The target is a UBC core domain-containing protein from a eukaryote.

Target sequence (residues unprefixed): MLLYLGLMTLLGMVVSTFKLTLQFSEDYPNKPPTVRFVSRMFHPNIYADGSICLDILQNQWSPIYDVAAILTSIQSLLCDPNPNSPANSEAARMFSENKRDYNRRVREVVEQSWTAD

Starting antibody Fv (heavy chain H:, light chain L:, each numbered sequentially): VH: QVQLVQSGAEVKKPGSSVKVSCKASGGSFSRSPISWVRQAPGQGLEWMGWILPISGYTNYAQKFQGRVIITADESSNTAYMELNSLKSEDTAVYYCAKISYTVYKTSGGYDSEMEAIWGQGTMVTVSS VL: DIVLTQTPLSLPVSLGDQASISCRSSQSLLYSNGNSFLHWYLQKPGQSPKLLIYKVSNRASGVPDRFSGSGSGTDFTLKISRVEAEDLGVYFCSQENSKNGLTFGAGTKLELK

The two are predicted to dock like this:
């Protein structure tokens, strides 16, 4: 399942759209769907392979979550990183120590991904 | 371990509103869903809705749609349930509950372990 | 929507008896992988509900092995092999899914004869 997630607040006045996939296995809803970013990301809680370090997809799962609940939680994570669950140590350090450089780096990676491919 | 501590008992008049709080404490803060469930005296359990605090996303039971507002303040680890236009039949104990699953791999696939944590309950009495 | 029907509504027992409580769902709770999110709670007077059995047959942490759950699809059973005084109270079955949220049975009161 291919989805697009839009963010305004991550890049200030710039509207960003991120491509991600949701895959429901035979074990669903006993386990969450697999969620991966296809778009290039620079974020403290997103792994290089696009997988997401988010507790509702791991140890805080619930079968009552619909797709909207999952997507809104990811959108909130993009805007408000969790410093206690680093999946990208460089992004986590930059977010904590120099947020202006962090925001600039995020914008550059998104823009570079758009123009390079 | 996570504990859910609710605000104290309230006595309300018909037509008014009540706002019950539910604070999560102990261990690391969890962004798990918070459900609200009520129980009238001598009656069963009635689900009202749930909130996902990380996003503010809510889902309400149809019976309470339009009368209940569930909110959360992630910075204070507190969820709130507000019930408007109170009537005597809204007299009940109101519970918050955290119900979540830890998923783990087995040799044949995946399984999960449930955790269910309930607040102590908040008595709301609606009387003239 | 899903309705859970418990029987009996009242179950008088003597200490040491076996007890059996039924929960019937108006719709099948069976997923393609064979799981059902059907749970059992005990509520003692003046207390909040406590989880006993989750996903049909799994005992929650600290729950004695005299409690067992079984069933599939629409019909589920909680059994207590030897009732003790601490087991008295009201038993609820419950289900959860993304469409219906949480649903509870009306409860079964386990009480002394």
């Amino acid at each position: 399942m291919l989805l697009y997630l839009g963010l305004m607040t991550l890049l200030g006045m710039v509207v960003s759209t991120f491509k991600l996939t949701l895959q429901f296995s035979e074990d669903y809803p006993n386990k969450p769907p697999t969620v991966r970013f296809v778009s290039r990301m620079f974020h403290p809680n997103i792994y290089a392979d696009g997988s997401i370090c988010l507790d509702i997809l791991q140890n805080q799962w619930s079968p009552i979550y619909d797709v909207a609940a999952i997507l809104t939680s990811i959108q909130s994570l993009l805007c408000d990183p969790n410093p206690n669950s680093p999946a990208n140590s460089e992004a986590a350090r930059m977010f904590s120590e120099n947020k202006r450089d962090y925001n600039r780096r995020v914008r550059e990676v998104v823009e570079q991904s758009w123009t390079a491919d | 371990q996570v504990q859910l501590v609710q605000s104290g008992a309230e006595v309300k008049k018909p037509g008014s509103s009540v706002k019950v709080s539910c604070k999560a404490s102990g261990g690391s803060f969890s962004r798990s869903p918070i459900s609200w469930v009520r129980q009238a005296p001598g009656q069963g359990l009635e689900w009202m809705g749930w909130i996902l605090p990380i996003s503010g996303y809510t889902n309400y039971a149809q019976k309470f749609q339009g009368r209940v507002i569930i909110t959360a303040d992630e910075s204070s680890n507190t969820a709130y349930m507000e019930l408007n236009s109170l009537k005597s039949e809204d007299t009940a104990v109101y519970y918050c509950a955290k119900i979540s699953y830890t998923v783990y791999k087995t040799s044949g696939g995946y399984d999960s372990e449930m955790e269910a944590i309930w607040g102590q309950g908040t008595m709301v009495t609606v009387s003239s | 929507d899903i309705v859970l029907t418990q029987t009996p509504l009242s179950l008088p027992v003597s200490l040491g008896d076996q007890a059996s409580i039924s929960c019937r769902s108006s719709q099948s709770l069976l997923y393609s992988n064979g799981n059902s999110f059907l749970h059992w709670y005990l509520q003692k007077p003046g207390q909040s509900p406590k989880l006993l059995i989750y996903k049909v047959s799994n005992r929650a942490s600290g729950v004695p092995d005299r409690f067992s759950g079984s069933g599939s699809g629409t019909d589920f059973t909680l059994k207590i092999s030897r009732v003790e005084a601490e087991d008295l109270g009201v038993y609820f079955c419950s289900q959860e899914n993304s469409k219906n949220g949480l649903t509870f049975g009306a409860g079964t009161k386990l009480e002394l004869k």

All structures and binding effects here are computed, and none has been measured.

If we swap in H:Y57K, H:G109M, H:Y110K and H:D111G, does the predicted hold on the target change?

Result: Yes, it weakens greatly, and no reliable pose emerges. In CDR-H2, H:Y57 hydrogen-bonds to D66 and lies against A68 and A69. In CDR-H3, H:Y110 meets D27, N30 and K31, while its two substituted neighbours only graze the target. Losing two broad aromatic surfaces is a plausible cause.

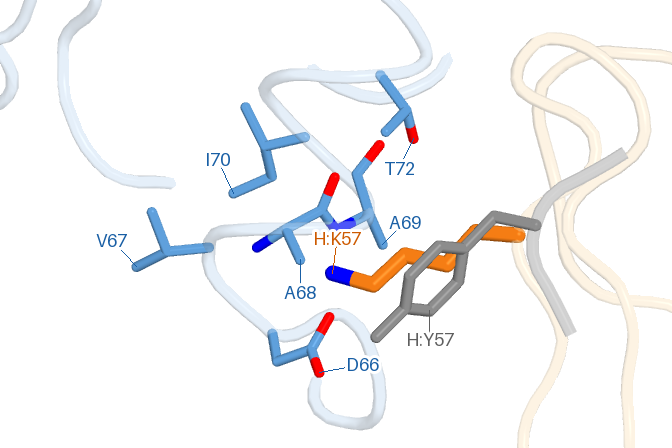
H:Y57K on the earlier pose near D66, A68 and A69, with the old side chain gray, the new orange and target residues blue. Here and below, any dashes link polar atoms that lie close in one sampled model; the text counts only contacts that most of the models share.

Only predicted improvements fit the budget. Does H:T102S with H:D111Q, L:E96V and L:N97F qualify?

Result: It doesn't; predicted binding falls sharply, leaving no dependable pose. Of these CDR3 residues, only L:E96 rests firmly on the target, at P63. Branched valine and bulky phenylalanine may fit poorly there.

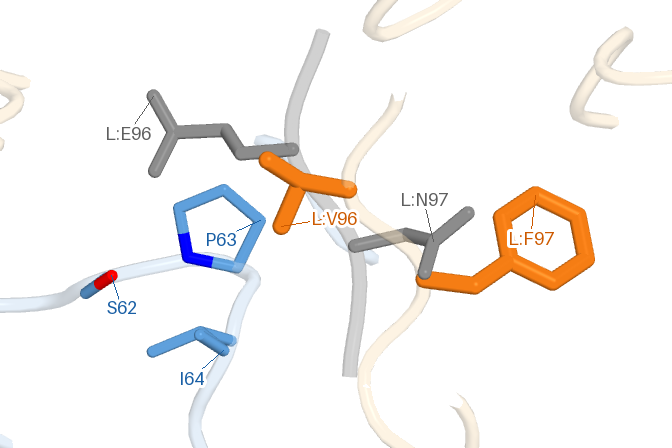
L:E96V and L:N97F beside S62, P63 and I64.

Would you keep or drop the variant with H:P33A and H:V103I?

Result: Keep it; predicted binding improves greatly, making it the running best. In CDR-H1, proline touches S62 and Y65, whereas alanine stays against Y65 and adds a backbone hydrogen bond to it. Unlike proline, alanine has a backbone NH to donate, which may explain this. In CDR-H3, the longer isoleucine retains K31 and W61 and also reaches P32. Either substitution could drive the gain.

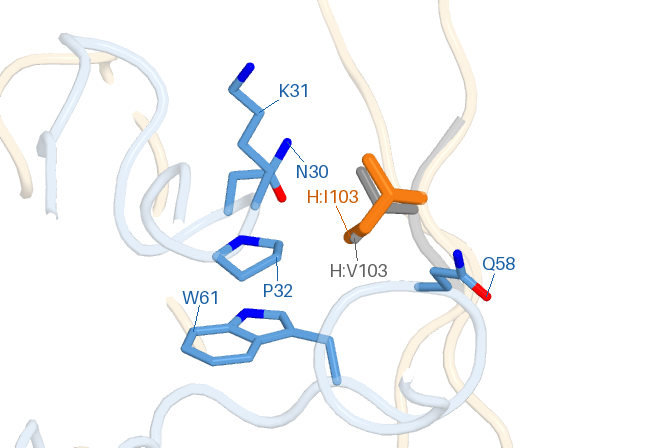
H:V103I among K31, P32 and W61.

Does H:L52I with L:F37G hurt predicted binding?

Result: Yes, it does. Isoleucine in CDR-H2 preserves leucine's contacts with Y65 and A69, but glycine in CDR-L1 gives up the ring that covers P29, N30 and P63. That uncovered patch is the likelier cause.

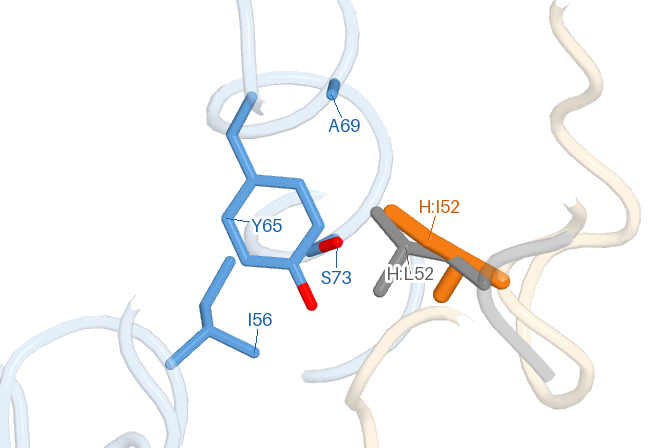
H:L52I near Y65 and A69.

With H:L52T and H:S55T swapped in, is the binder expected to hold on differently?

Result: Yes, it loses much of its predicted hold. In CDR-H2, the shorter H:T52 keeps Y65 but loses A69, while position 55 moves from T72 to I56, Y65 and A69. The pose shifts, breaking the hydrogen bonds from H:S32 to Q60 and H:A33 to Y65.

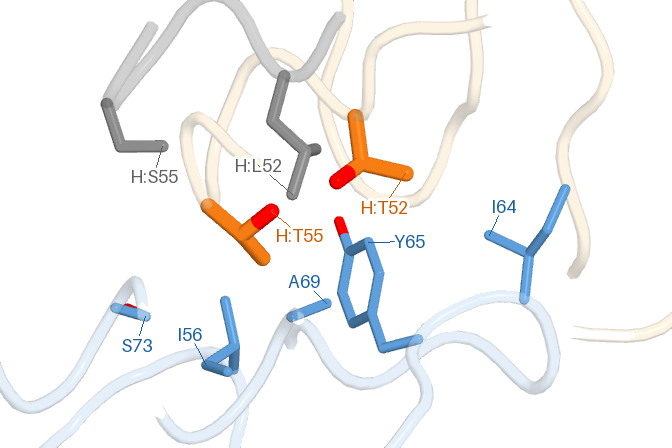
H:S55T and H:L52T near I56, Y65 and A69, with the old binder laid onto the new pose.

Does H:I54F with L:S98K earn a place in a budget reserved for predicted gains?

Result: It does; predicted binding rises, and this becomes the running best. In CDR-H2, phenylalanine only brushes S76 and D80, giving up isoleucine's packing on S73 and S76 and its backbone bond to S76. In CDR-L3, lysine keeps serine's backbone bond to P63 and contacts with I64 and D66. Its charge may complement D66, although no salt bridge appears. H:Y101 gains a backbone bond to Q60, but the contacts explain the improvement only partly.

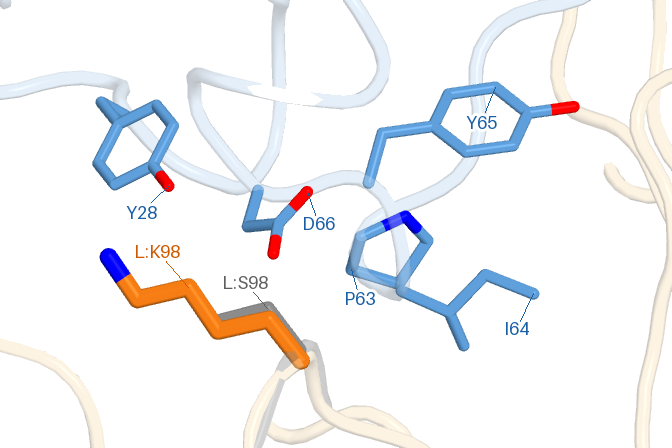
L:S98K beside P63, I64 and D66.

Should the variant with H:S32N and H:Y110Q stay or go?

Result: Drop it; predicted binding suffers. In CDR-H1, asparagine touches Q60 without serine's hydrogen bond. In CDR-H3, glutamine bonds to K31 but loses tyrosine's contact with D27. The new bond apparently cannot repay those losses.

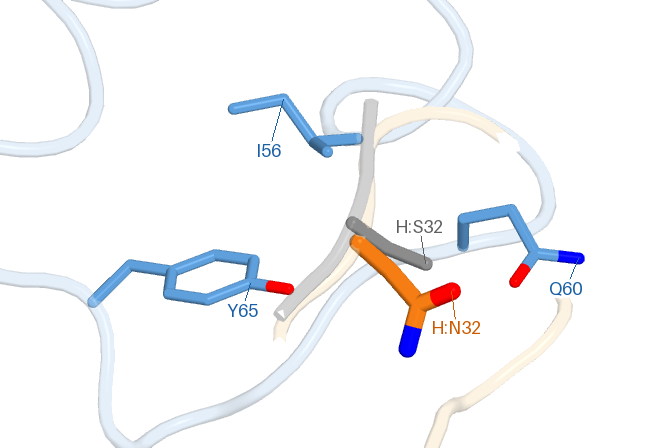
H:S32N near I56, Q60 and Y65.

Is L:E96W with L:N97I expected to harm binding?

Result: Yes, severely. In CDR-L3, position 96 moves from P63 to I64, and position 97 goes from grazing both to resting on P63. The large tryptophan may force the accompanying pose shift, which gains an H:R31 salt bridge with D55 but breaks the H:S32 and H:A33 hydrogen bonds.

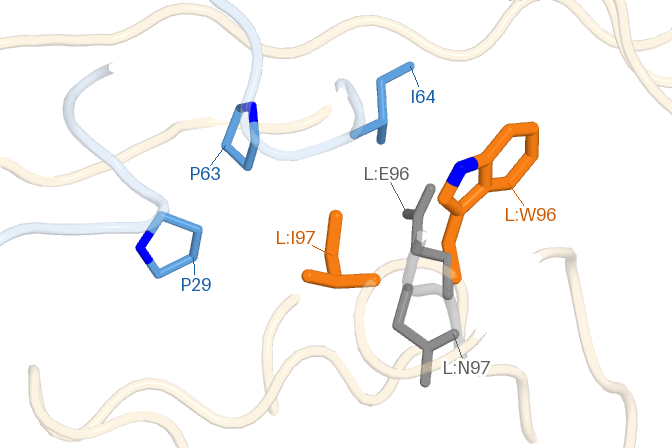
L:E96W and L:N97I near P63 and I64, with the old binder laid onto the new pose.

If we introduce H:L52N and L:E96R, does the modelled grip change?

Result: Yes, it is far weaker, with no trustworthy pose. Polar asparagine replaces a leucine nestled against Y65 and A69, and arginine reverses the charge beside P63. Either could unsettle these largely nonpolar contacts.

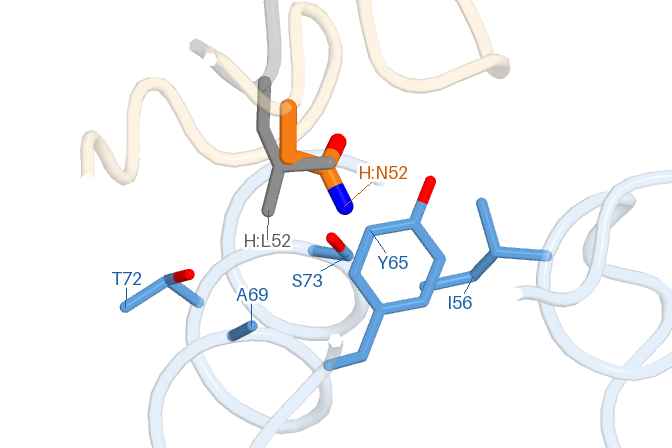
H:L52N on the earlier pose near Y65 and A69.

Is the variant with H:S32F, H:L52F, H:S55L and H:Y101E worth funding as a predicted improvement?

Result: It isn't; predicted binding plunges and the pose is uncertain. The first three substitutions add bulk against Q60, Y65 and T72, respectively. Glutamate removes the CDR-H3 ring lying along W61, S62 and P63. Crowding and lost packing may both contribute.

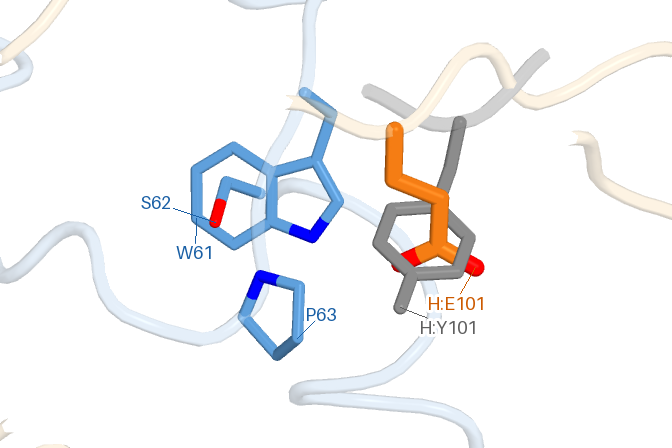
H:Y101E beside W61, S62 and P63.

Would you retain H:A33F together with H:T102N, L:Y31F and L:F37L?

Result: Drop it; predicted binding is much worse, without a credible pose. Phenylalanine may not fit where alanine sits close against Y65. The other substitutions alter the CDR-H3 contact with N59 and both CDR-L1 rings on P29, so the cause stays unresolved.

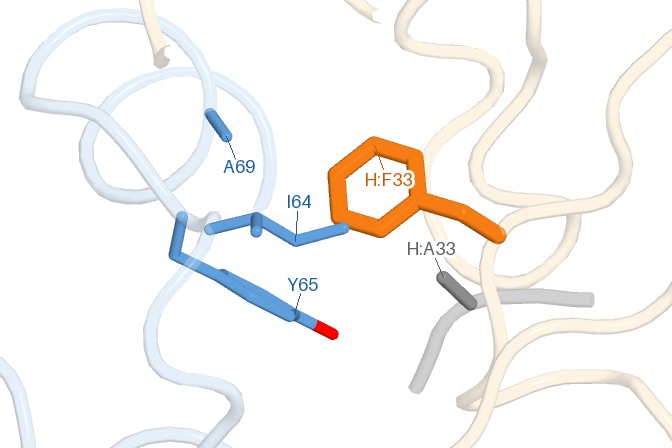
H:A33F near I64, Y65 and A69.

Does combining H:S32I, H:Y57N, H:Y110F and L:Y31R hurt binding in the prediction?

Result: Yes, greatly, and no pose is convincing. Isoleucine cannot reproduce serine's side-chain bond to Q60, asparagine offers less surface to A68, A69 and T72, and arginine replaces the ring on P29. These seem costlier than removing the hydroxyl from H:Y110, beside D27 and K31.

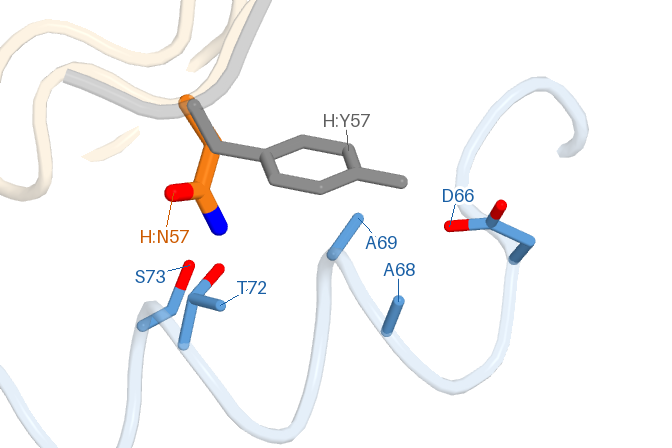
H:Y57N on the earlier pose near D66, A68, A69 and T72.

If we swap in H:S30G, H:S100N, H:T102S and H:K105Y, does the predicted hold differ?

Result: Yes, it strengthens, and this becomes the running best. In CDR-H3, H:N100 preserves the hydrogen bond to Q60, H:S102 preserves the one to N59's backbone, and H:Y105 grazes K31 where lysine had no stable contact. H:G30 in CDR-H1 stays peripheral. Meanwhile, H:Y101 loses its Q60 bond and H:I103 leaves P32, so the contacts don't explain the gain.

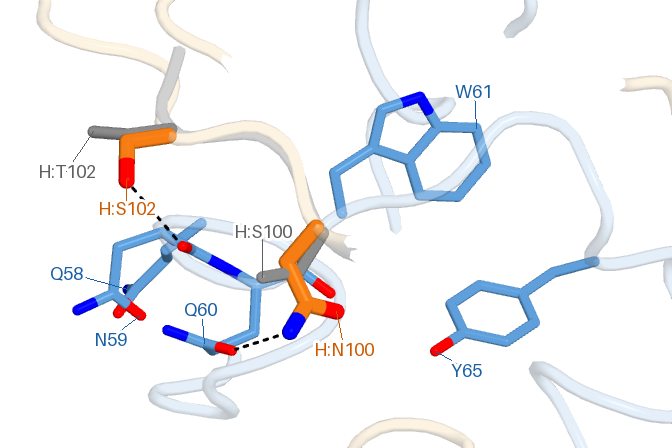
H:S100N and H:T102S beside N59 and Q60.

On a budget for predicted gains only, does H:R31H with H:S55Y, H:Y101W and L:N97L qualify?

Result: It doesn't; predicted binding drops steeply, with no reliable pose. In CDR-H1, H:R31 touches L54 and L77 and bonds to D80's backbone, a span histidine probably cannot match. Larger rings beside T72 and the W61–P63 stretch may also crowd the interface, while L:N97 has little contact to lose.

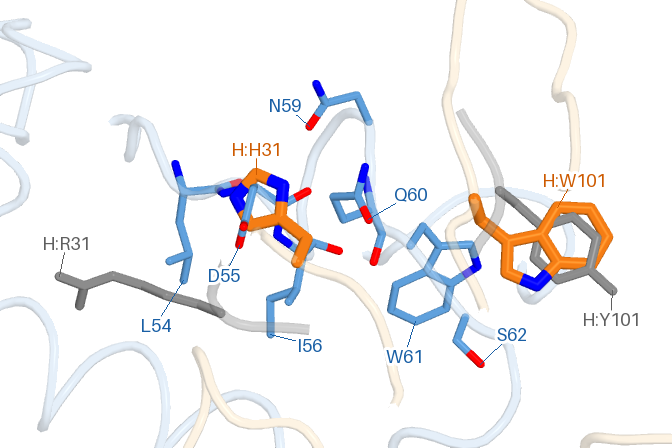
H:R31H and H:Y101W on the earlier pose near L54, D55, W61 and S62.

Would you keep or drop H:S55T with H:Y57V, H:N100H and L:N33H?

Result: Drop it; predicted binding declines. Threonine and valine both still touch T72, but valine loses tyrosine's D66 bond and its cover of A68 and A69. H:H100 loses the Q60 bond. In CDR-L1, L:H33 trades a bond to D27's backbone for bonds to E26 and N30, apparently too little compensation.

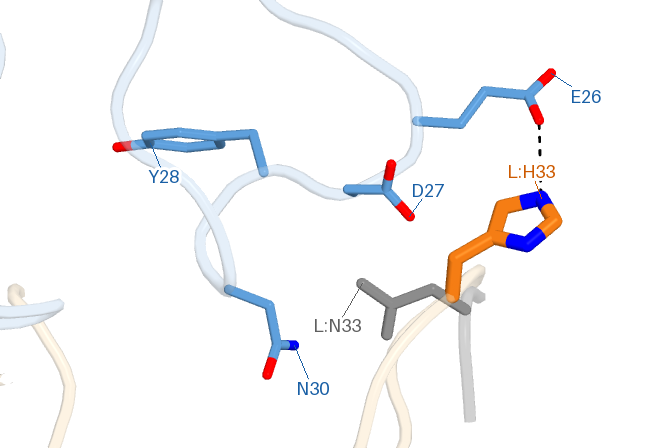
L:N33H near E26, D27 and N30.

Does H:G30A with H:L52F hurt the computed binding?

Result: Yes, substantially. Alanine in CDR-H1 gains contact with Q60, and phenylalanine retains Y65 and A69, but H:S55 comes away from T72. The larger ring may displace CDR-H2, though the contacts hardly explain so large a loss.

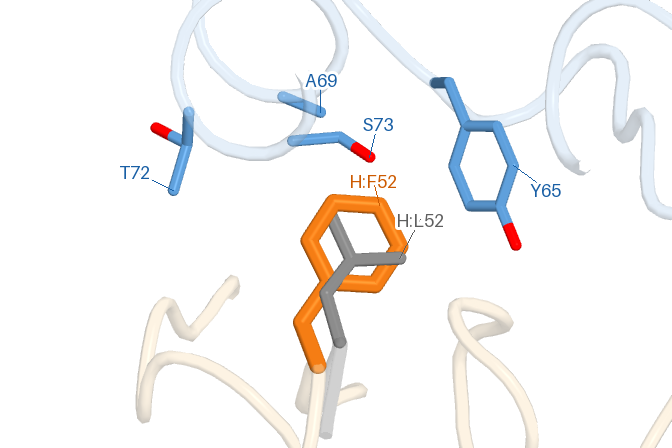
H:L52F near Y65, A69 and T72.

The best design overall carries H:S30G, H:P33A, H:I54F, H:S100N, H:T102S, H:V103I, H:K105Y and L:S98K. It is predicted to bind far better than the start, with a confidently modelled interface.

Final sequence: VH: QVQLVQSGAEVKKPGSSVKVSCKASGGSFGRSAISWVRQAPGQGLEWMGWILPFSGYTNYAQKFQGRVIITADESSNTAYMELNSLKSEDTAVYYCAKINYSIYYTSGGYDSEMEAIWGQGTMVTVSS VL: DIVLTQTPLSLPVSLGDQASISCRSSQSLLYSNGNSFLHWYLQKPGQSPKLLIYKVSNRASGVPDRFSGSGSGTDFTLKISRVEAEDLGVYFCSQENKKNGLTFGAGTKLELK

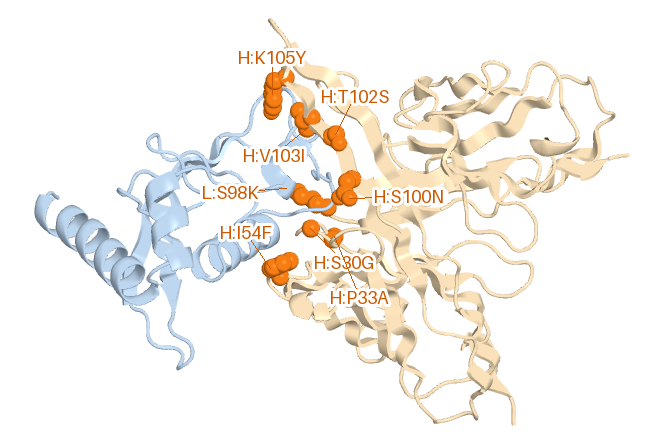
The final complex, with the target pale blue, the binder pale orange and side chains differing from the start as orange spheres.

The predictions favor a binder that grips the N59–D66 loop and covers the surfaces on either side. Along that loop, they favor small polar residues at H:32, H:100 and H:102 bonding to Q60 and N59, alanine at H:33 against Y65, and backbone bonds from H:Y101 and L:K98 to W61 and P63. On one side, H:W50, H:L52 and H:Y57 supply nonpolar surface from I64 to T72, while the long H:R31 reaches L77 and D80. On the other, H:I103 and the rings of H:Y110, L:Y31 and L:F37 cover D27 and P29–K31.

Substitutions always come in groups, so individual preferences remain inferences. Still, every variant replacing H:S32, H:L52, H:S55, H:Y57, H:Y101, H:Y110, L:F37 or L:E96 fares worse. The predictions argue against stripping away contacting rings, sacrificing hydrogen bonds to Q60, or adding bulk at H:32, H:33 and H:52.